Designing a minibinder against a Teladorsagia circumcincta SCP-like protein

The target is an SCP-like protein from Teladorsagia circumcincta.

Target sequence: MLVPITIFFLVLKPASGHAAAHCSFRNGMTDEIRQIFVDKHNEIRSIVARGLAKDKDGGNAPKAANMLKVSYDCEVEENMMEWLRQCKWAHSSYKDRKGWGQNLYMVDARNLNKTRMAEQSVEAWFSELANHGVPRDNKLTWKVFEHGVGHYSQLAWHNSNKIGCGVMWCEKMTFVGCEYNPTGNYLGALIYEIGEPCTKCNCKGCTCNKEEGLCVSP

Starting binder sequence: MPELYEFVVQRKGKKPIPVNYSYLDEIDIDKIFKKDDDTDEEDKKKNKELLKKVMKFMEKQKKEMEELMK

Predicted starting complex, target first:
């Protein structure tokens, strides 16, 4: 149970001010589901970047100087959906997804509501920060990773700014995944640089969304 | 169901090594580091030890998955 749910809901915003998530593929995803995935990622990345995300040990994760806002990518989505259709609880081959990162989630129940699953999966990945913790130096060491934060660390990986996601109804589960271009989760690397939001928006042509505390790539 | 995690081992000036349940059989640690002539021997040893630990963890995760998927 997420005790700080009230704070989380109070920082939720309507439209983020960038292009709506839309793809023309007929793969079981809808623009509504796509938008939920993007909005939940950016909501959480913003909460983390602004130093408002609760960590396990009673404090907050440090502010992020270089957290990029994510945008939705239809090619990445179709790759994710190709794997989800296999209905196999496993990661796909890294080669088959062009080196993109991958977070997976499932519920052992069929045909669950897809918009709810989009919300629930991202919340479950984020919950690892509060439940398992990341030390203040924000470094993804093996010791940190093995305690079960690898979904959160990918979700909050500073430069993983293109996402594509899916929800698949399988015979024995509802299967959810997101892919991240470029991948994060480099062991020994910082999840993001610590500092005041937007002070290290170093990507070419980057601007700052000051309200969100996120760097915006063109 | 056990959680599925993945990560990347970065090597200085070398191709990164992705590690997850699906790749465990394709990784030969000794072969990967045998051809690494440019990396300091102390760093090579540390990287090899790290990769061995992470592969052992991932093999445990794989076995737990296989039992649950029966």
């Amino acid at each position: 149970m997420l005790v700080p749910i009230t704070i989380f809901f109070l920082v939720l915003k309507p439209a983020s001010g960038h292009a709506a998530a839309h793809c023309s593929f007929r793969n079981g995803m809808t623009d509504e589901i796509r938008q939920i995935f993007v909005d939940k990622h950016n909501e959480i990345r913003s909460i983390v970047a602004r130093g408002l995300a609760k960590d396990k040990d009673g404090g907050n994760a440090p502010k992020a100087a270089n957290m990029l806002k994510v945008s939705y990518d239809c090619e990445v989505e179709e790759n994710m959906m190709e794997w989800l259709r296999q209905c196999k609880w496993a990661h796909s081959s890294y080669k088959d997804r062009k080196g993109w990162g991958q977070n997976l989630y499932m519920v052992d129940a069929r045909n669950l509501n897809k918009t709810r699953m989009a919300e629930q999966s991202v919340e479950a990945w984020f919950s690892e920060l509060a439940n398992h913790g990341v030390p203040r130096d924000n470094k993804l060491t093996w010791k940190v990773f093995e305690h079960g934060v690898g979904h959160y660390s990918q979700l909050a990986w500073h430069n993983s700014n293109k996402i594509g996601c899916g929800v698949m109804w399988c015979e024995k589960m509802t299967f959810v995944g997101c892919e991240y271009n470029p991948t994060g989760n480099y062991l020994g690397a910082l999840i993001y640089e610590i500092g005041e939001p937007c002070t290290k928006c170093n990507c070419k042509g980057c601007t700052c969304n000051k309200e969100e505390g996120l760097c915006v790539s063109p | 169901m056990p959680e599925l995690y993945e990560f990347v081992v970065q090597r200085k000036g070398k191709k990164p090594i992705p590690v997850n349940y699906s790749y465990l059989d394709e990784i030969d640690i000794d072969k990967i580091f045998k051809k690494d002539d440019d990396t300091d021997e102390e760093d090579k040893k540390k990287n090899k030890e790290l990769l061995k630990k992470v592969m052992k963890f991932m093999e445990k995760q794989k076995k737990e998955m296989e039992e649950l998927m029966k």

All structures and outcomes here are computed predictions, not measurements, and real binding may differ.

1. What does Pro18Ile do in the binder's second strand? Result: predicted binding is about the same. Proline and isoleucine both rest against the target's Tyr94, which suggests that either nonpolar side chain can cover this ring. The starting design remains the best so far.

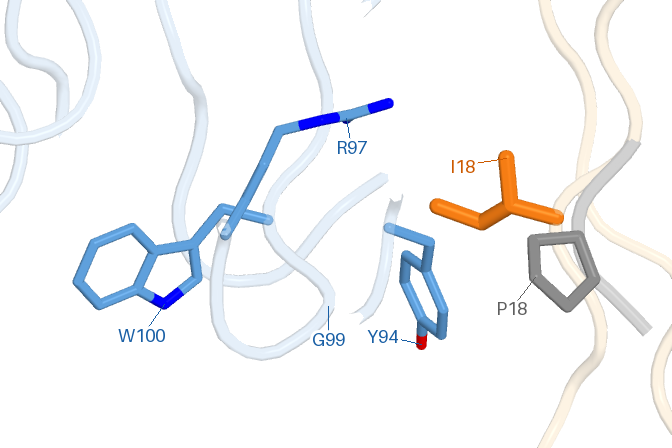
Pro18Ile near the target's Tyr94, Arg97 and Trp100, with the old side chain in gray, the new one in orange and target residues in blue. In every panel, a dashed line is a polar contact in that particular model; some don't hold up in repeat predictions, and the text doesn't count them.

2. How does Glu3Leu fare in the binder's opening loop? Result: the variant is predicted to bind worse and is set aside. Glu3 lies against the target's His151, close to the like charge of its Glu128. Removing that repulsion might seem helpful, but with leucine the model cannot place the binder reliably, so there are no new contacts to explain the loss.

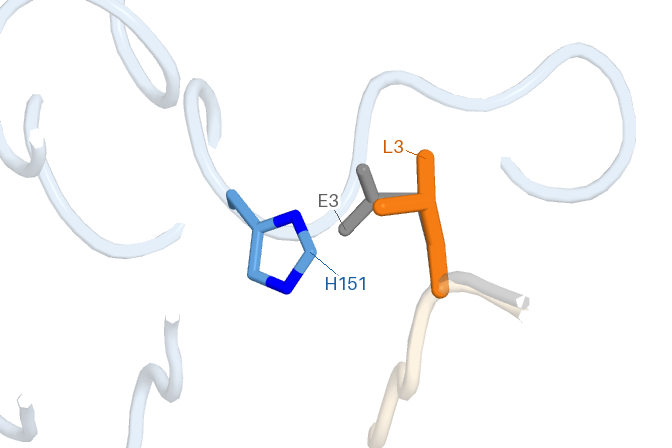
Glu3Leu beside the target's His151.

3. What happens with Phe7Ala, in the binder's first strand? Result: the calculation favors it, making this the best design so far. Phenylalanine touches the target's Trp142, Phe145, Asn185 and Leu187, while alanine reaches only Phe145 and Leu187. However, the binder's Phe57 and Met58 now meet the target's Phe145 too. Removing the bulky ring may let the binder's third helix settle onto this hydrophobic patch.

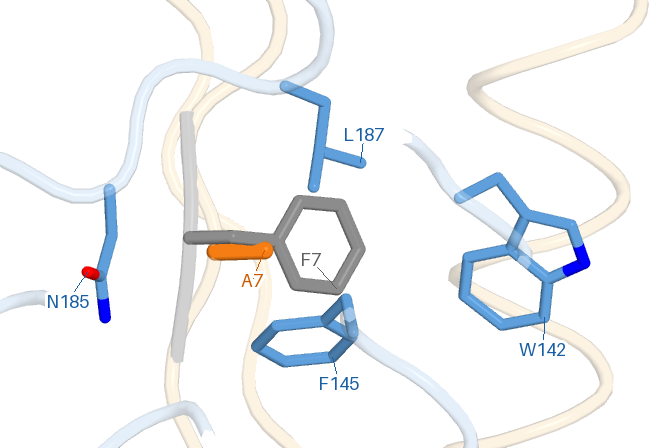
Phe7Ala among the target's Trp142, Phe145, Asn185 and Leu187.

4. Does Met65Ala, in the binder's third helix, make a difference? Result: the prediction hardly moves, and Met65 stays. Alanine gives up methionine's contact with the target's Trp89, but the binder's Met69, a helical turn away, comes to lie on that ring and may compensate.

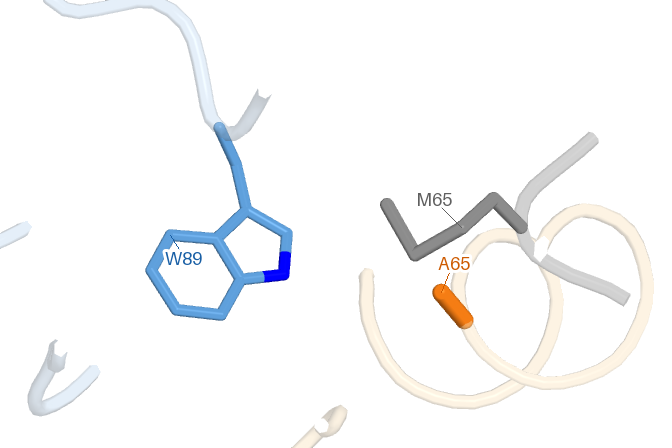
Met65Ala beside the target's Trp89.

5. What about Phe57Leu, in the same helix? Result: it is disfavored by the calculation, so Phe57 is kept. Phenylalanine spans the target's Trp142, Phe145 and Glu146, whereas leucine touches the aromatic pair but misses Glu146. A broad, flat ring probably covers this face of the target helix more fully.

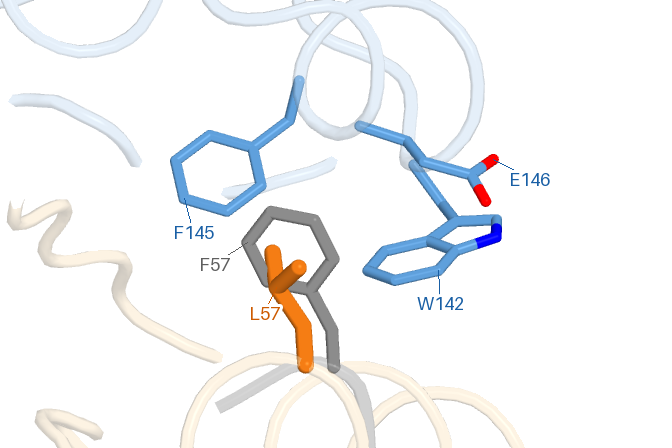
Phe57Leu with the target's Trp142, Phe145 and Glu146.

6. What is the effect of Tyr21Glu, in the binder's first helix? Result: the variant is predicted to bind far better and becomes the best design so far. Tyrosine makes a hydrogen bond to the backbone of the target's Trp89. Glutamate instead lies against the target's His91 and bonds to both its backbone and its side chain. A carboxylate is a good acceptor for backbone and histidine NH groups, which plausibly anchors this target loop. The binder's Glu6 also gains a hydrogen bond to the target's Tyr94, though binder Leu4 loses its backbone bond to His91.

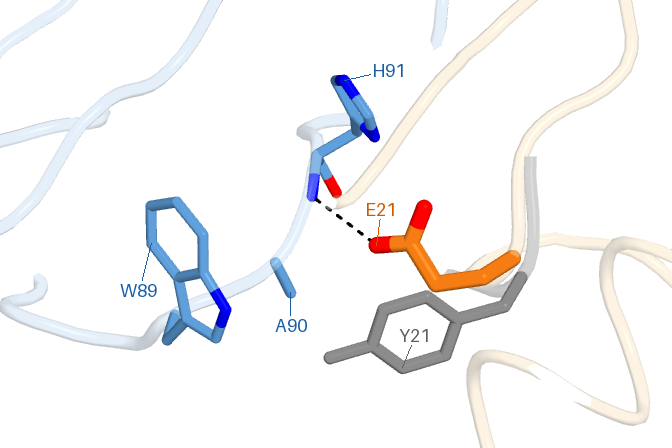
Tyr21Glu alongside the target's Trp89, Ala90 and His91.

7. How does the neighboring binder position respond to Ser22Phe? Result: predicted binding is worse, and serine stays. Ser22 forms a hydrogen bond with the backbone of the target's His91. Phenylalanine cannot do that with its ring and leans on the target's Ser92 and Ser93, while the binder's Tyr23 loses touch with Ser92. The polar bond seems to be worth more here than added bulk.

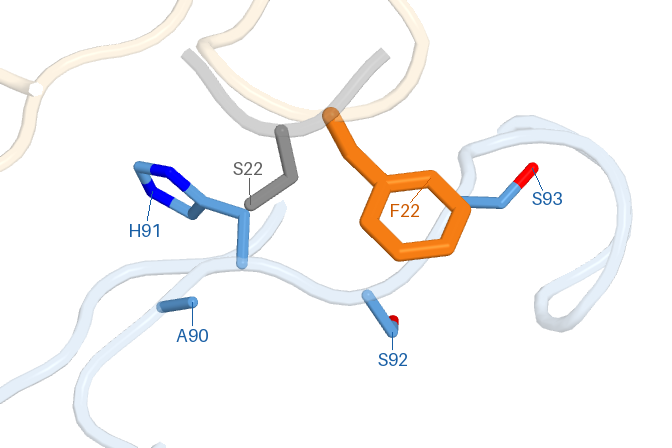
Ser22Phe next to the target's His91, Ser92 and Ser93.

8. What does Asn20Leu do in the loop before the binder's first helix? Result: the calculation disfavors it, and it is dropped. Asparagine touches the target's His91 and Tyr94 and hydrogen-bonds to the backbone of its Ser92. Leucine keeps only the His91 contact, and the binder's Glu6 also loses its hold on Tyr94. The cost may come from disturbing this wider polar network.

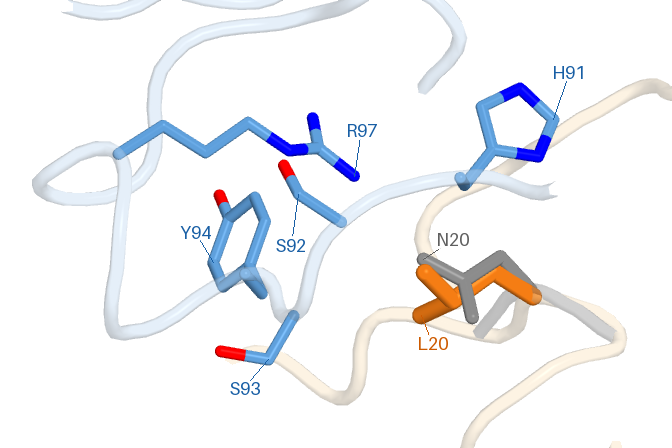
Asn20Leu with the target's His91, Ser92 and Tyr94.

9. Does Tyr23Leu, in the binder's first helix, shift the prediction? Result: it is neither favored nor disfavored, so the best design so far stands. Tyrosine sits against the target's Ser92 and Ser93, and leucine against its Ser93 and Tyr94. This looks like an even trade along the same stretch of surface.

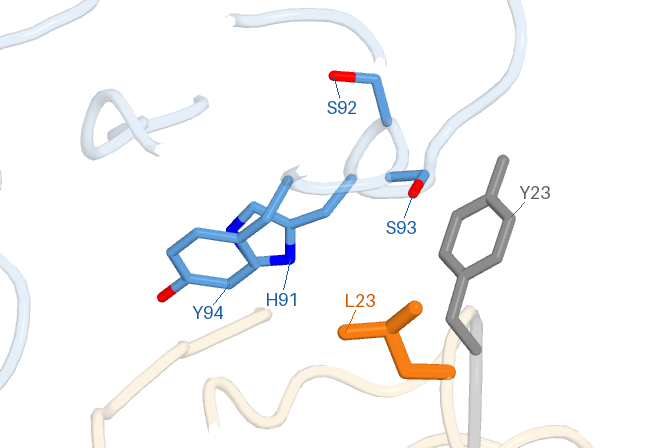
Tyr23Leu near the target's Ser92, Ser93 and Tyr94.

10. And Tyr23Phe, at the same binder position? Result: predicted binding is again essentially unchanged, and the mutation is not kept. Like leucine, phenylalanine exchanges the target's Ser92 for Tyr94 while staying on Ser93. Neither the hydroxyl nor the ring of the binder's Tyr23 appears essential.

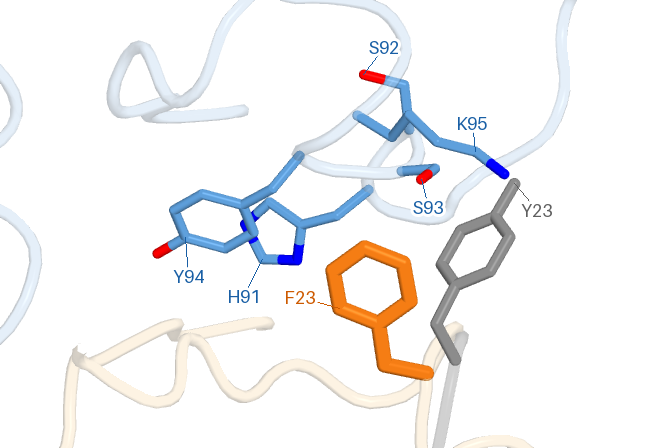
Tyr23Phe near the target's Ser92, Ser93, Tyr94 and Lys95.

11. How does Ala7Val fare in the binder's first strand? Result: the calculation has no clear preference, and alanine stays. Valine keeps alanine's contacts with the target's Phe145 and Leu187 and adds its Asn185. The site seems to have room for a slightly larger nonpolar group without rewarding it.

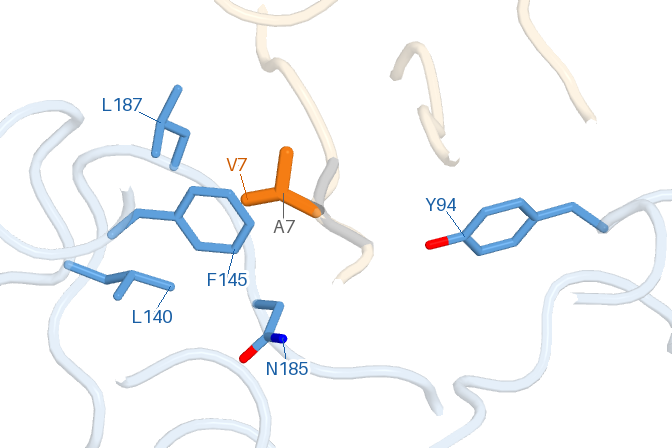
Ala7Val among the target's Phe145, Asn185 and Leu187.

12. What follows from Leu4Ser, in the binder's opening loop? Result: the variant is expected to bind about as well, and Leu4 is retained. Leucine touches the target's Trp89 and Ala90, with its backbone bonded to the target's His151. Serine loses Ala90 but adds a side-chain hydrogen bond to His151 and a backbone bond to the target's His91. Meanwhile, the binder's Pro2 loses its backbone bond to Trp89, so gains and losses may cancel.

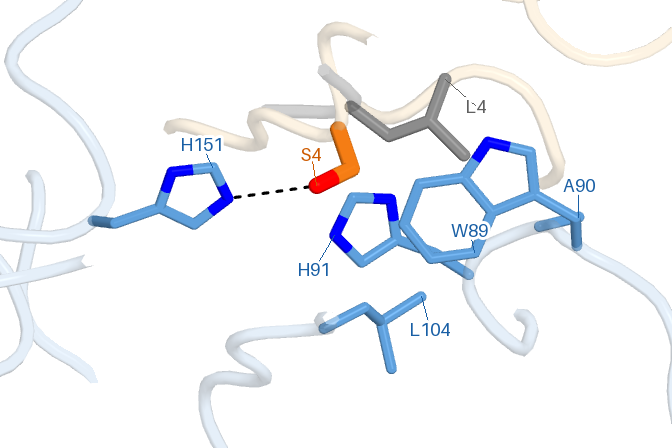
Leu4Ser with the target's Trp89, Ala90, His91 and His151.

13. What happens when Pro2Ile, in the binder's opening loop, is paired with Ala7Tyr in its first strand? Result: the pair is strongly disfavored by the calculation, and neither is kept. Beforehand, the backbone of Pro2 bonds to the target's Trp89, and Ala7 fits against the target's Phe145 and Leu187. Afterward, no dependable bound arrangement emerges. Crowding by tyrosine would fit the earlier preference for alanine over phenylalanine, but losing the rigid proline could also matter.

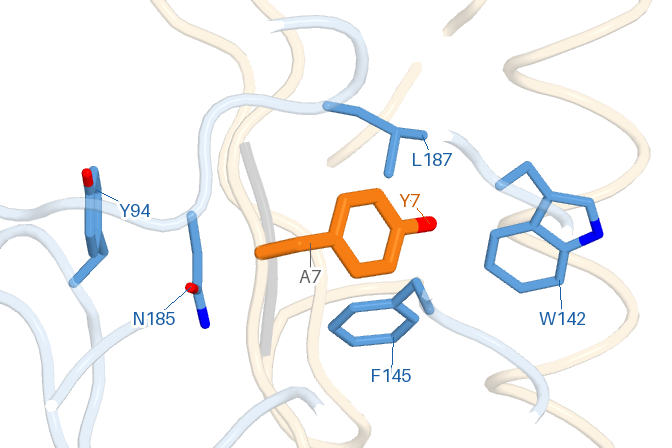
Ala7Tyr among the target's Trp142, Phe145, Asn185 and Leu187.

14. What does Asn20Ser do just ahead of the binder's first helix? Result: predicted binding holds level, and Asn20 stays. Like leucine, serine keeps the target's His91 and loses its Ser92 and Tyr94, so those losses alone are unlikely to explain variant 8. This time the binder's Glu6 keeps its bond to Tyr94, and binder Glu26 gains a salt bridge to the target's Lys95. A small polar residue may leave the surrounding network less disturbed.

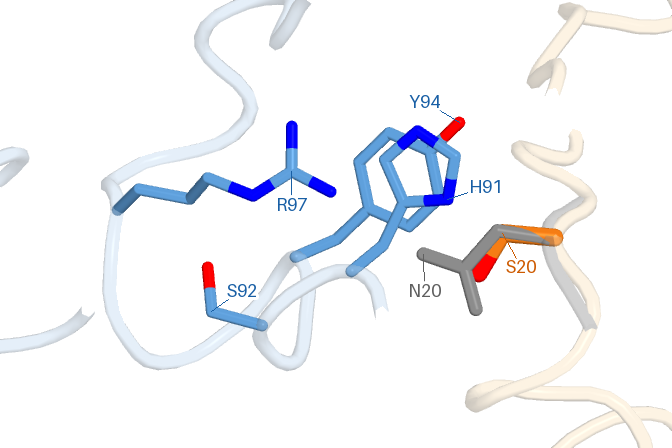
Asn20Ser beside the target's His91, Ser92 and Tyr94.

15. How do Glu21Ser and Val54Trp, in the binder's first and third helices, fare together? Result: the variant is predicted to bind far worse and is discarded. Serine only grazes the target's His91, without glutamate's hydrogen bonds. Tryptophan lies on the target's Phe145 and Glu146, whereas valine meets its Trp142. The binder also shifts, and its Asn20 loses the bond to the target's Ser92. The lost anchor, the added bulk or both could be responsible.

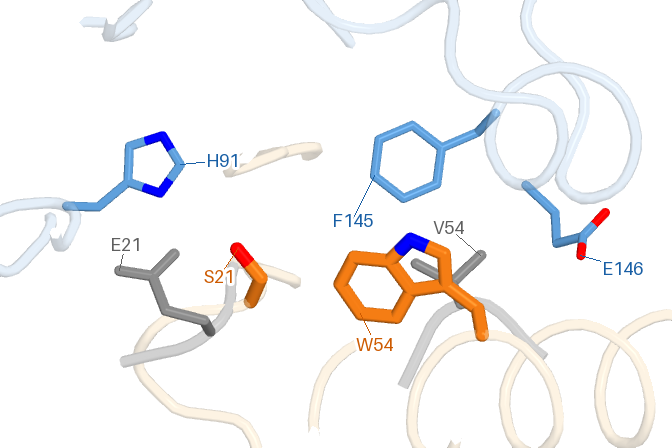
Glu21Ser and Val54Trp with the target's His91, Phe145 and Glu146, the old binder overlaid on the new pose.

16. What about Ala7Asn, in the binder's first strand? Result: the calculation strongly disfavors it, so alanine remains. Alanine nestles against the target's Phe145 and Leu187, while the variant's placement is too uncertain to read contacts from. A likely reason is that an amide gives up its bonds to water on entering this largely nonpolar site and gets little in return.

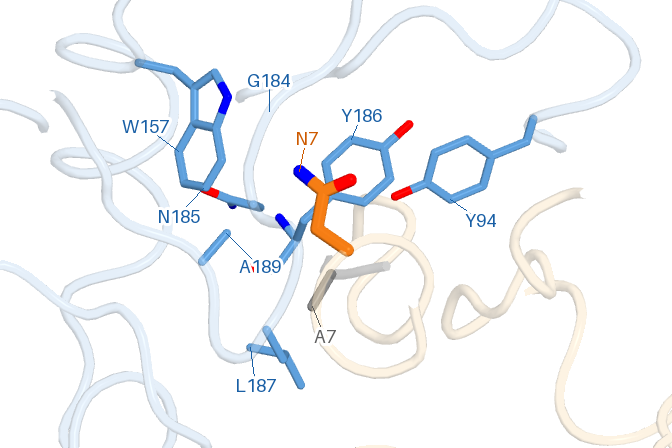
Ala7Asn, overlaid on the earlier design's pose, near the target's Asn185, Tyr186 and Leu187.

17. What comes of combining Tyr23Asp in the binder's first helix with Met65Ala in its third? Result: the variant is predicted to bind better, and both mutations are carried forward. Where tyrosine rests on the target's Ser92 and Ser93, aspartate hydrogen-bonds to Ser93 and the backbone of the target's Tyr94. A short carboxylate suits such a spot at the start of a helix, where backbone NH groups are exposed. The binder's Glu26 also pairs with the target's Lys95. Ala65 scarcely reaches the target's Trp89, and the binder's Met69 again fills in. Met65Ala alone is neutral in an earlier design, which points toward the aspartate, though Tyr23Asp is not tested by itself.

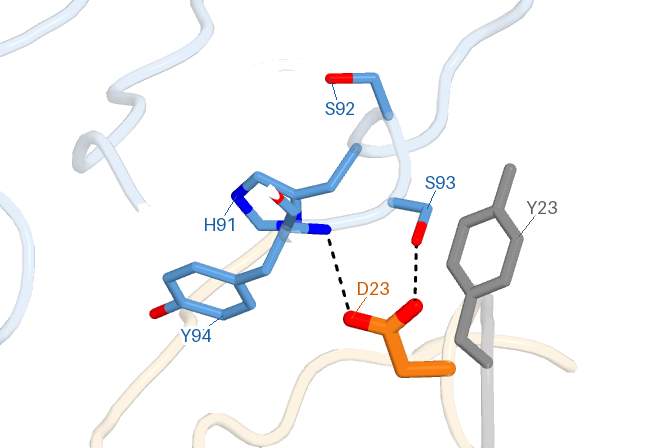
Tyr23Asp alongside the target's Ser92, Ser93 and Tyr94.

The best design overall is variant 17, which carries Phe7Ala, Tyr21Glu, Tyr23Asp and Met65Ala. It is predicted to bind far better than the starting design, and its interface is modelled with confidence.

Final binder sequence: MPELYEAVVQRKGKKPIPVNESDLDEIDIDKIFKKDDDTDEEDKKKNKELLKKVMKFMEKQKKEAEELMK

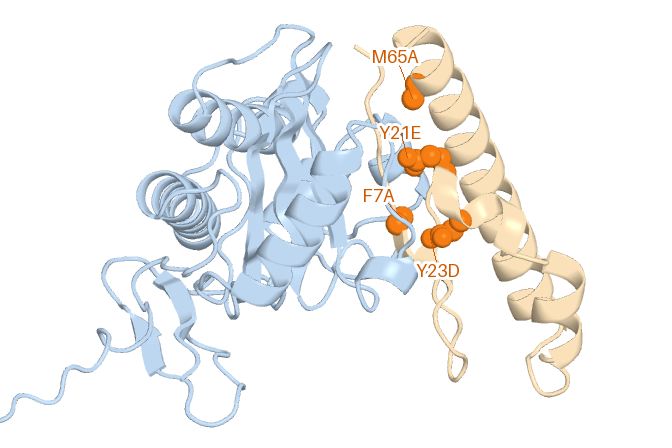
The whole final complex, with the target in pale blue, the binder in pale orange and the side chains that differ from the start as orange spheres.

So what does this target want from a binder? Along the target's stretch from His91 to Tyr94, the predictions favor hydrogen-bonding side chains: glutamate at binder position 21, serine at 22, asparagine or serine at 20, and probably aspartate at 23. On the hydrophobic patch formed by the target's Trp142, Phe145 and Leu187, they favor a small nonpolar residue, alanine or valine, at binder position 7 and phenylalanine over leucine at 57. The binder's Leu50, Val54 and Met58 complete that cover.

The modelled interface also rests on binder residues that these variants leave untested. Tyr5 hydrogen-bonds to the target's Glu128, Glu6 forms a salt bridge with its Arg97, and Val8 pairs backbone to backbone with its Asn185 and Leu187. Binder positions 4, 18 and 65 tolerate the replacements tried.

The predictions argue against phenylalanine or asparagine at binder position 7, leucine at 3 or 20, and phenylalanine at 22. They also strongly disfavor Pro2Ile with Ala7Tyr and Glu21Ser with Val54Trp, though the share of each mutation is unknown. Overall, they favor a binder that offers polar partners to the target's exposed backbone and covers its aromatic patch without crowding it.